Researcher: A binder for this site on the sulfur reduction protein DsrE, from Chloroflexota, has to cover nonpolar helical surface while accommodating the acidic and polar groups around it.

The target is: MSEAYKVIFHLDDYNSKRMGLTFSNIVNLFDDMSDENLEVELLVNGPAVKAFTKSNMHVLERVQQLAALGVDILLCRNALRVHGILHKDLPAEVEVVSSGVGWLVRRQAEDWIYIRP

The starting minibinder, of 85 residues, is: SEERKRRRVEELLRVLERFARREKGEENLRVMGVMLRNGRRVLPSAELRRMLLEIEEAARRGETERVWEVYREFLAKVKEARRRQ

Predicted starting complex, target first:
Amino acid sequence: MSEAYKVIFHLDDYNSKRMGLTFSNIVNLFDDMSDENLEVELLVNGPAVKAFTKSNMHVLERVQQLAALGVDILLCRNALRVHGILHKDLPAEVEVVSSGVGWLVRRQAEDWIYIRP
Amino acid sequence: SEERKRRRVEELLRVLERFARREKGEENLRVMGVMLRNGRRVLPSAELRRMLLEIEEAARRGETERVWEVYREFLAKVKEARRRQ
């Protein structure tokens, strides 16, 4: 068993072009490296958290696709609070982390590959 | 075995290609292909075979809603299987 490629994607902008590119890049990664062991996280902070509500059906569909690929989708608690997004508003597939920046620091210190589309 | 699973998925994807041309859903079907190729690894062979056959039959009959319904069930099964790992 080979070691996994560990990749963390960072989405921090409430912008449909950036979000679409981020989702597409993740799907393409699994397509291009289909024979590899991948551990993939998507860290969402800043204004981007506004898109990750279960009432946003387009983004919900993408969240469900990423979850089925085994992607951990992580939303920054501080960003959620700043933008008034409640836990009950979130898709079941996402997780909340106490600090988005702290998470990114730890992952990069653990040699995760950082990608900001 | 893994080779049998892979072959069954690829066979289904050829059927779905014809379905995509009729339904104008090529990007959505491309993404479905990625999910099927990725998710096959975590499902038991018998369960995968049943679901792939059901998708194939629905596609051949032009039953668009049924194709997507079974595909969503496949995604749910894959998510469940991954949680157990």

How do they meet?

Modeller: Every structure and binding outcome here is predicted, not measured. Binder helix 2 lies across target V27, D31, Q65 and L69, while helix 4 rests around target A68. Each design is compared with the parent sequence, the best so far, and its replacements carry forward only if it improves on that parent.

Researcher: With N28E and R41K, does the binder attach better than before?

Modeller: No, it is predicted to attach less well. In helix 2, binder N28 has no steady partner, while R41 hydrogen-bonds to the backbone of target S34. The variant cannot be placed reliably, so neither replacement can be singled out.

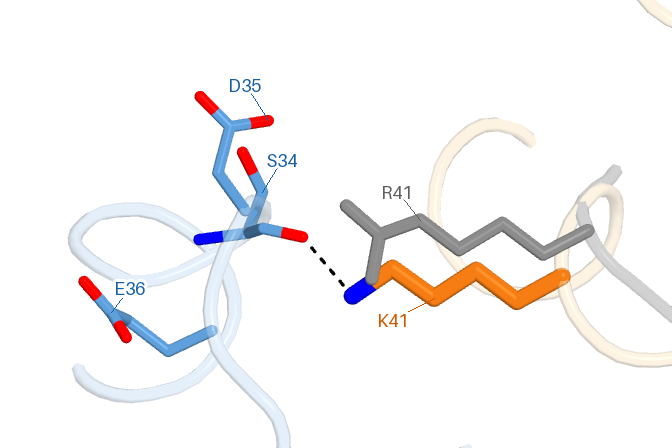
R41K is shown with target S34, D35 and E36, with the old side chain gray, the new one orange and target residues blue. Dashes in these pictures mark polar contacts in a single prediction; only those that persist from model to model count as bonds in the text.

Researcher: Do R41L and R82K compromise binding relative to the parent sequence?

Modeller: Yes, they compromise predicted binding. Leucine cannot make R41's side-chain hydrogen bond. Binder R82, in helix 4, bonds to the backbone of target A68 and lies against L69 and G70, which the shorter lysine may do less well. The new arrangement is uncertain.

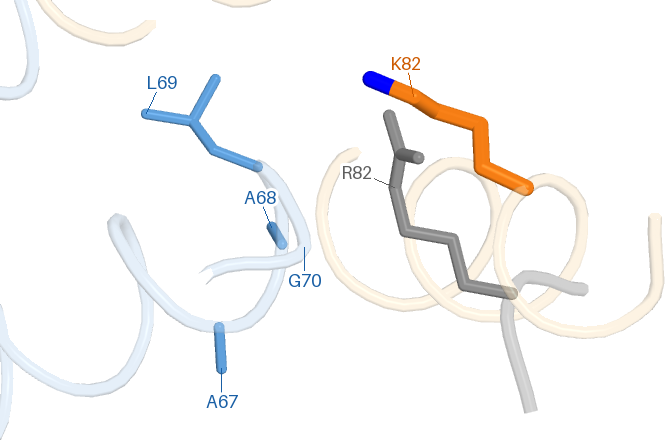
R82K is shown with target A67, A68, L69 and G70.

Researcher: How is binding affected by R41E and K79R?

Modeller: Very negatively, in the prediction. Binder K79 touches target A67 and A68 and forms a salt bridge with E93. Arginine keeps that charge, but glutamate at 41 trades a hydrogen-bond donor for an acid near target D35 and E36. Repulsion is plausible, though no dependable pose confirms it.

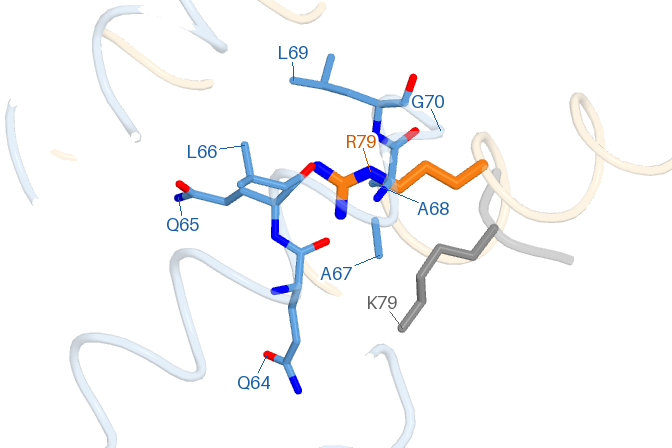
K79R is shown beside the target stretch from Q64 to G70.

Researcher: If M35W, N38M and L75Y were the only differences, would binding stay the same?

Modeller: No, it would be expected to fall sharply. Binder M35 rests on target Q65 and L69, binder N38 on L69, and binder L75 on A68. The larger side chains may crowd this patch, although their placement is unresolved.

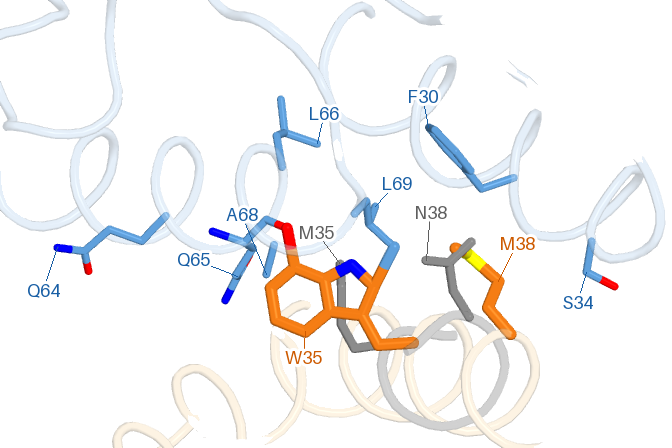
M35W and N38M are shown with target residues including F30, Q65 and L69.

Researcher: Do V31L and L75F sacrifice binding strength?

Modeller: Yes, predicted strength is sacrificed. Binder V31 only grazes target R62 and Q65, and binder L75 already reaches target A68. Both replacements add nonpolar bulk that may not fit, and no clear binding mode emerges.

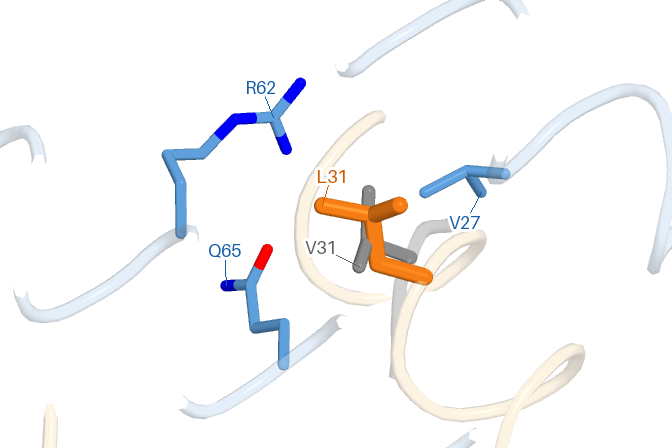
V31L is shown with target V27, R62 and Q65.

Researcher: Does the binder attach better after R30G and L75I?

Modeller: No, modelled attachment is far poorer, with no trustworthy pose. Binder R30 hydrogen-bonds to target N28 and pairs with D31. Glycine can do neither and tends to loosen helices, a likely cost, though isoleucine also reshapes the side chain facing target A68.

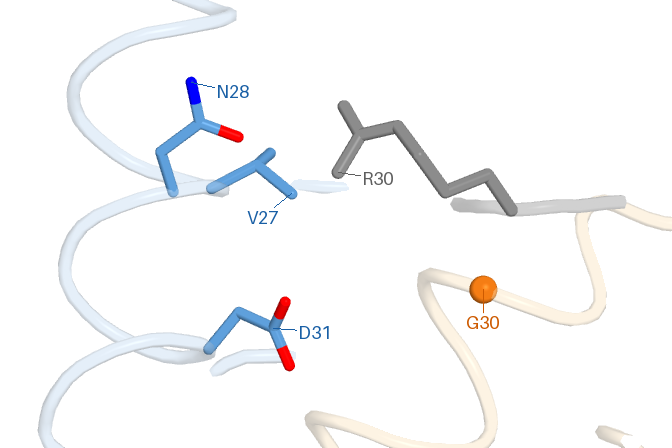
R30G is shown with target V27, N28 and D31.

Researcher: Do E26D, M35Y and N38R compromise binding?

Modeller: Yes, severely, according to the prediction. Binder E26 has no lasting contact, but M35 and N38 both lean on target L69. A ring and a long charged side chain may suit that leucine poorly, though the complex is too uncertain to tell.

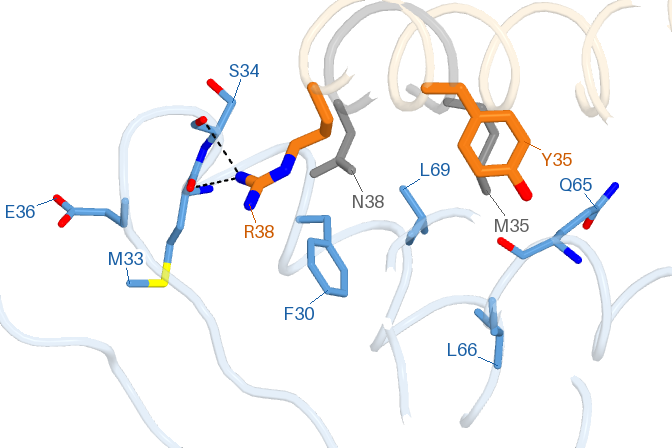
N38R and M35Y are shown with target residues including F30, E36, Q65 and L69.

Researcher: What do V34I, R41Y and R82K do to binding?

Modeller: They greatly weaken computed binding. Binder V34 sits against target V27 and D31, and both arginines donate hydrogen bonds to the target backbone. Crowding or loss of those bonds could matter, but the new contacts cannot be established.

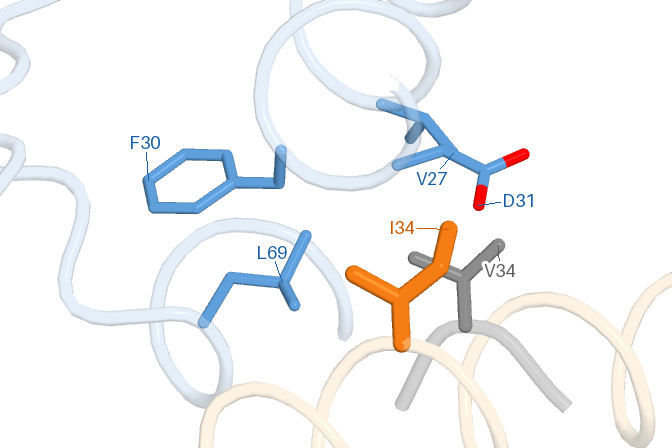
V34I is shown with target V27, F30, D31 and L69.

Researcher: With only L75I and R82F, would binding remain the same?

Modeller: No, predicted binding would decrease. Both binder positions face target A68, and phenylalanine cannot supply arginine's hydrogen bond to that backbone. This may contribute, although the variant has no convincing placement.

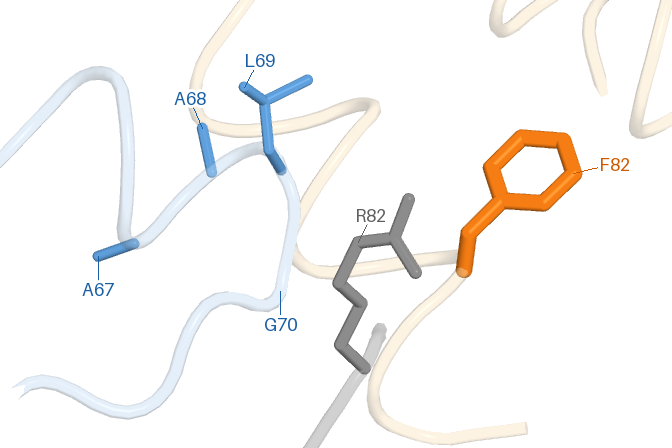
R82F is shown with target A67, A68, L69 and G70.

Researcher: Do R8I, M35I and R41K sacrifice strength?

Modeller: No, predicted strength improves greatly, and this becomes the parent sequence. In helix 1, binder R8 has no steady contact, whereas I8 settles on target G70. Binder I35 keeps methionine's contacts with target Q65 and L69, and binder K41 bonds to the backbone of target E36 as well as S34.

The binder also shifts. Its R4 gains a hydrogen bond to the target G70 backbone and a salt bridge with D72, its E11 meets target A67, and its K79 leaves target A67, A68 and E93. Glycine leaves room for a nonpolar neighbour, so I8 may help draw helix 1 in, but no replacement is isolated.

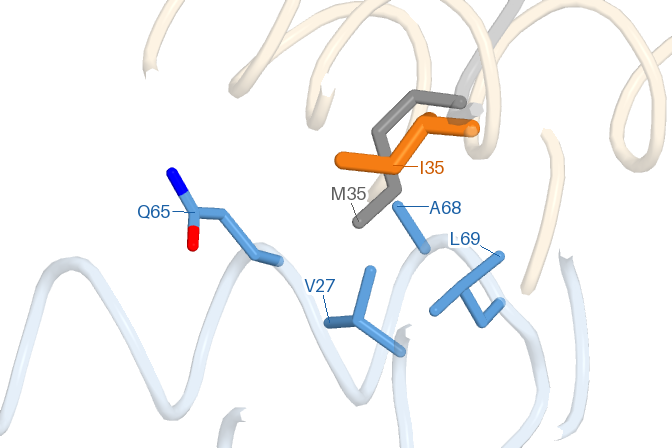
M35I is shown with target V27, Q65, A68 and L69.

Researcher: After R7A, L12V and R18H, does the binder attach better?

Modeller: No, it is expected to attach less well. Binder R7 loses its salt bridge with target E95, L12 its faint touch on target A68, and R18 its contact with target E61 and hydrogen bond to Q64. The pose moves, taking binder R4 and I8 off their partners. New links from binder R6 to target D35, and binder N28 to target R62 and Q65, apparently fail to compensate.

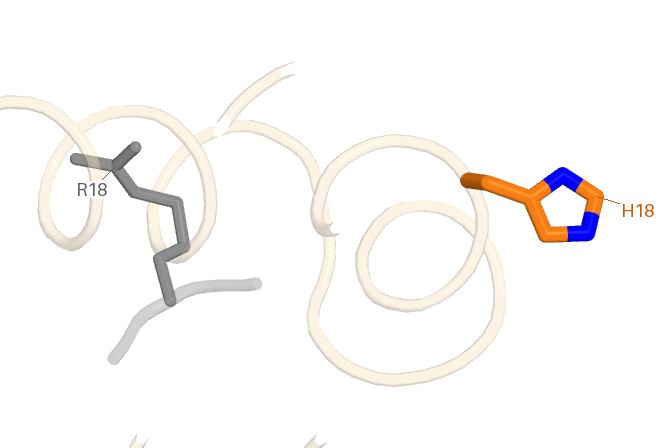
R18H is shown with no target residue close enough to draw.

Researcher: Do E11K, L12I and V34A compromise binding?

Modeller: Yes, modelled binding suffers greatly. Binder K11 still touches target A67 and A68 while removing a like charge near E93, and binder I12 meets A68 more fully. However, binder V34 covers target V27, F30 and D31, whereas alanine only skims the surface. That loss may dominate, despite new contacts from binder N28 and V31.

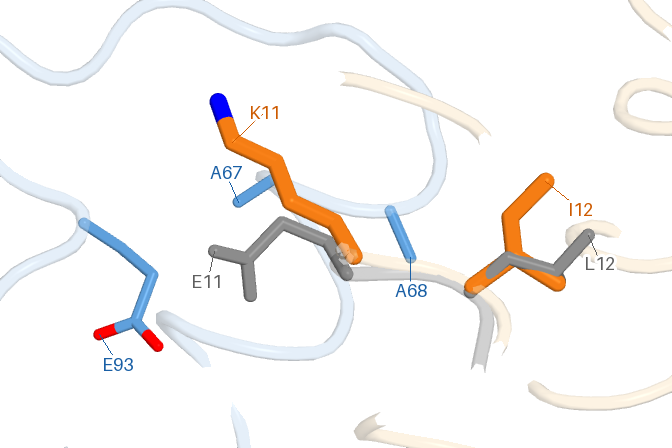
E11K and L12I are shown with target A67, A68 and E93.

Researcher: How is binding affected by V31H and K41V?

Modeller: Very negatively, with no reliable pose in the prediction. Valine cannot reproduce binder K41's bonds to the backbone of target S34 and E36. Histidine brings a polar ring where binder V31 brushes target V27 and Q65. Either could contribute.

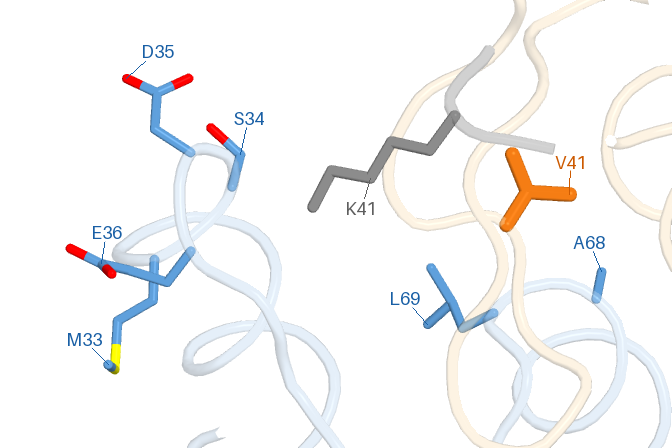
K41V is shown with target residues including S34, D35 and E36.

Researcher: If only L12F and R22N differed from the parent sequence, would binding hold steady?

Modeller: No, computed binding would drop steeply. Binder F12 loses leucine's light contact with target A68. In a binder loop, neutral N22 gives up arginine's salt bridge with target E61, and binder R18 leaves E61 too, suggesting that this acid is a useful anchor.

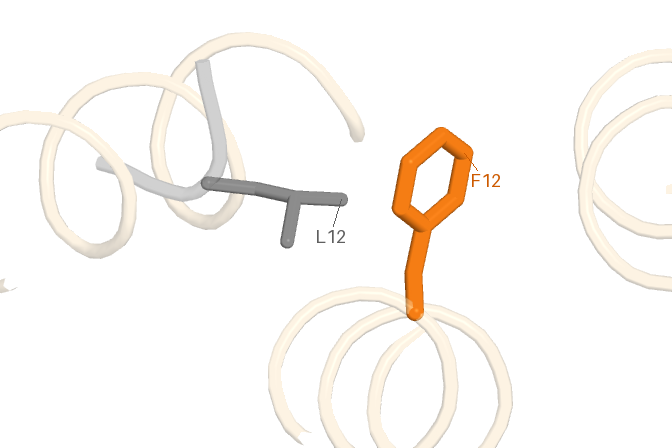
L12F is shown with no target residue within drawing range.

Researcher: Do E11A and L53E sacrifice binding strength?

Modeller: No, predicted strength improves, and both join the parent sequence. Binder A11 keeps the contacts with target A67 and A68 without holding a negative charge beside E93, and binder I8 now also reaches A68. Relief of repulsion is a reasonable inference, though E11K also removes that acid in a design that fares far worse alongside other replacements. Position 53, in helix 3, has no steady target contact either way, but could act indirectly.

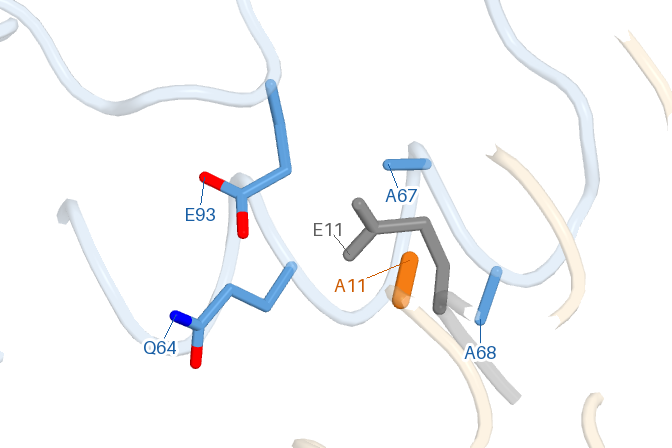
E11A is shown with target Q64, A67, A68 and E93.

Researcher: Does the binder attach better with L12I, N28E and L52A?

Modeller: No, modelled attachment is weaker. Binder positions 28 and 52 have no steady partners before or after. I12 closes onto target A68, and binder V31, I35 and R37 gain contacts. However, binder R7 loses target E95, I8 loses target A68 and N38 loses its packing against target L69, apparently a poor exchange.

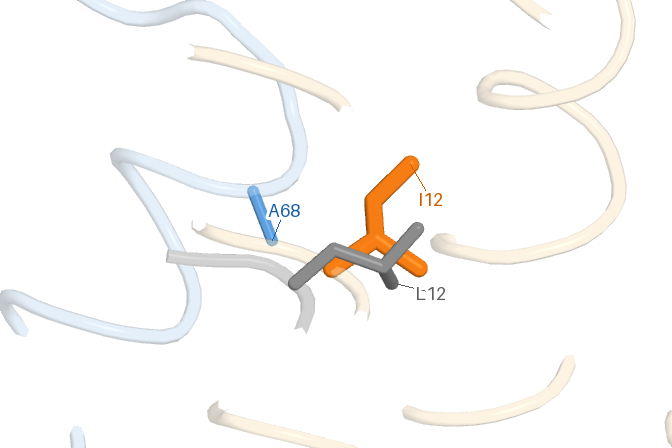
L12I is shown with target A68.

Researcher: Do K24P, G25D and L75A compromise binding?

Modeller: No, predicted binding about matches the parent sequence, which is retained. Neither the two binder loop positions nor position 75 holds the target, before or after. L75's early contact with target A68 is already gone, which may explain the tolerance.

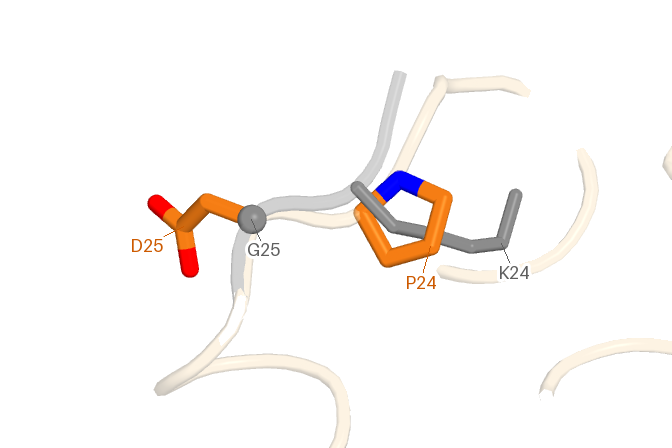
K24P and G25D are shown with no target residue near enough to draw.

Researcher: How does binding respond to L12I, M51L and L75A?

Modeller: Negatively, in the prediction. Binder positions 51 and 75 stay off the interface. I12 again fits against target A68, and binder N28 and V31 gain contacts, but binder R7, I8 and R22 lose target E95, A68 and E61 respectively. Closer packing at 12 may come at the expense of other contacts.

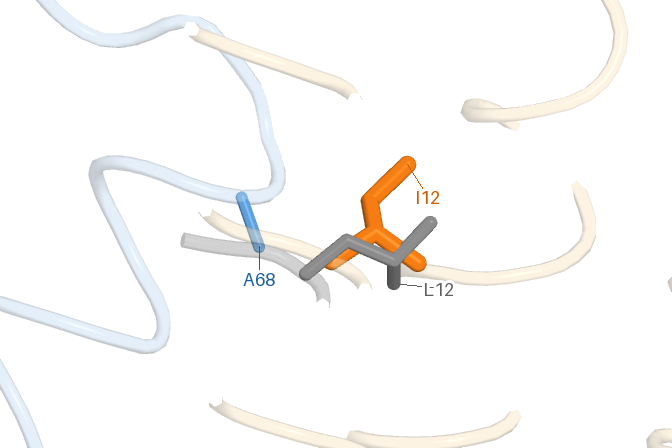
L12I is shown beside target A68.

Researcher: With L52A and K77A as the only differences, would binding remain the same?

Modeller: No, it would be expected to decrease. These positions, in binder helices 3 and 4, have no steady target contact in either form, so the contacts do not explain it. Shortening the leucine might weaken the binder's own fold.

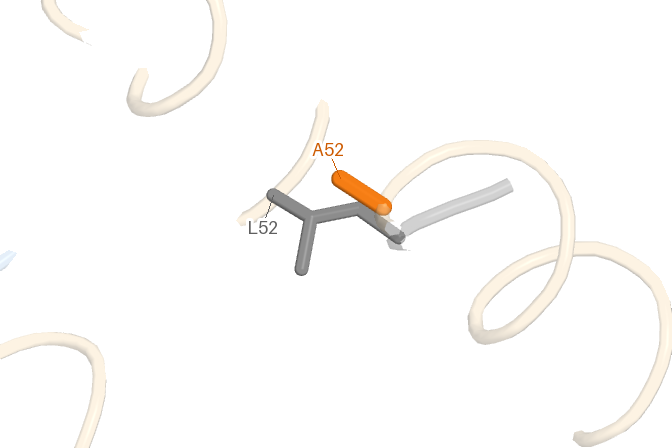
L52A is shown with no target residue close enough to include.

Researcher: Which design is best overall?

Modeller: The one carrying R8I, E11A, M35I, R41K and L53E, which is predicted to bind far better than the start and has a confidently modelled interface.

Its sequence is: SEERKRRIVEALLRVLERFARREKGEENLRVMGVILRNGRKVLPSAELRRMLEEIEEAARRGETERVWEVYREFLAKVKEARRRQ

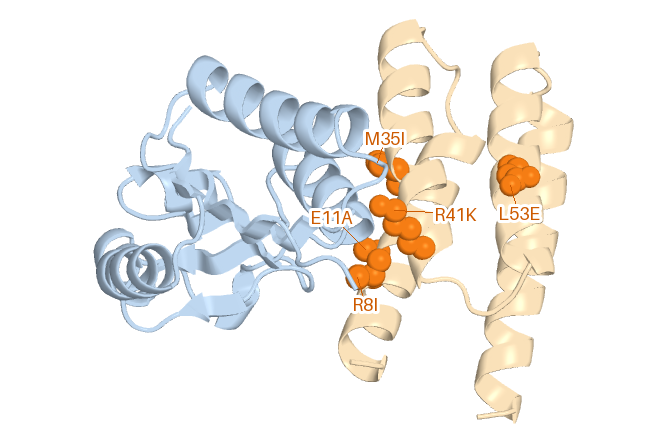
The whole complex is shown with the target pale blue, the binder pale orange and side chains that differ from the start as orange spheres.

Researcher: What does this target want from a binder?

Modeller: The predictions favor a compact, mostly nonpolar centre supplied by helices 1 and 2. Binder I8 covers target A68 and G70, a small uncharged A11 meets target A67 and A68, and V15 lies on target Q64 and Q65. Binder V34 covers target V27, F30 and D31, and I35 meets target Q65 and L69. The amide of binder N38 adds a hydrogen bond to the target L69 backbone.

Around that centre, they favor long, positive side chains. Binder R4, R7 and R14 pair with target D72, E95 and E93 respectively. Binder R18 and R22 engage target E61, binder R30 and R37 pair with target D31, and binder K41 bonds to the target S34 backbone.

They disfavor designs that remove those charges, keep an acid at binder position 11, shrink V34, put aromatic rings at 35, or replace V31, L12 or L52. Because the replacements come in groups, each of these preferences remains an inference.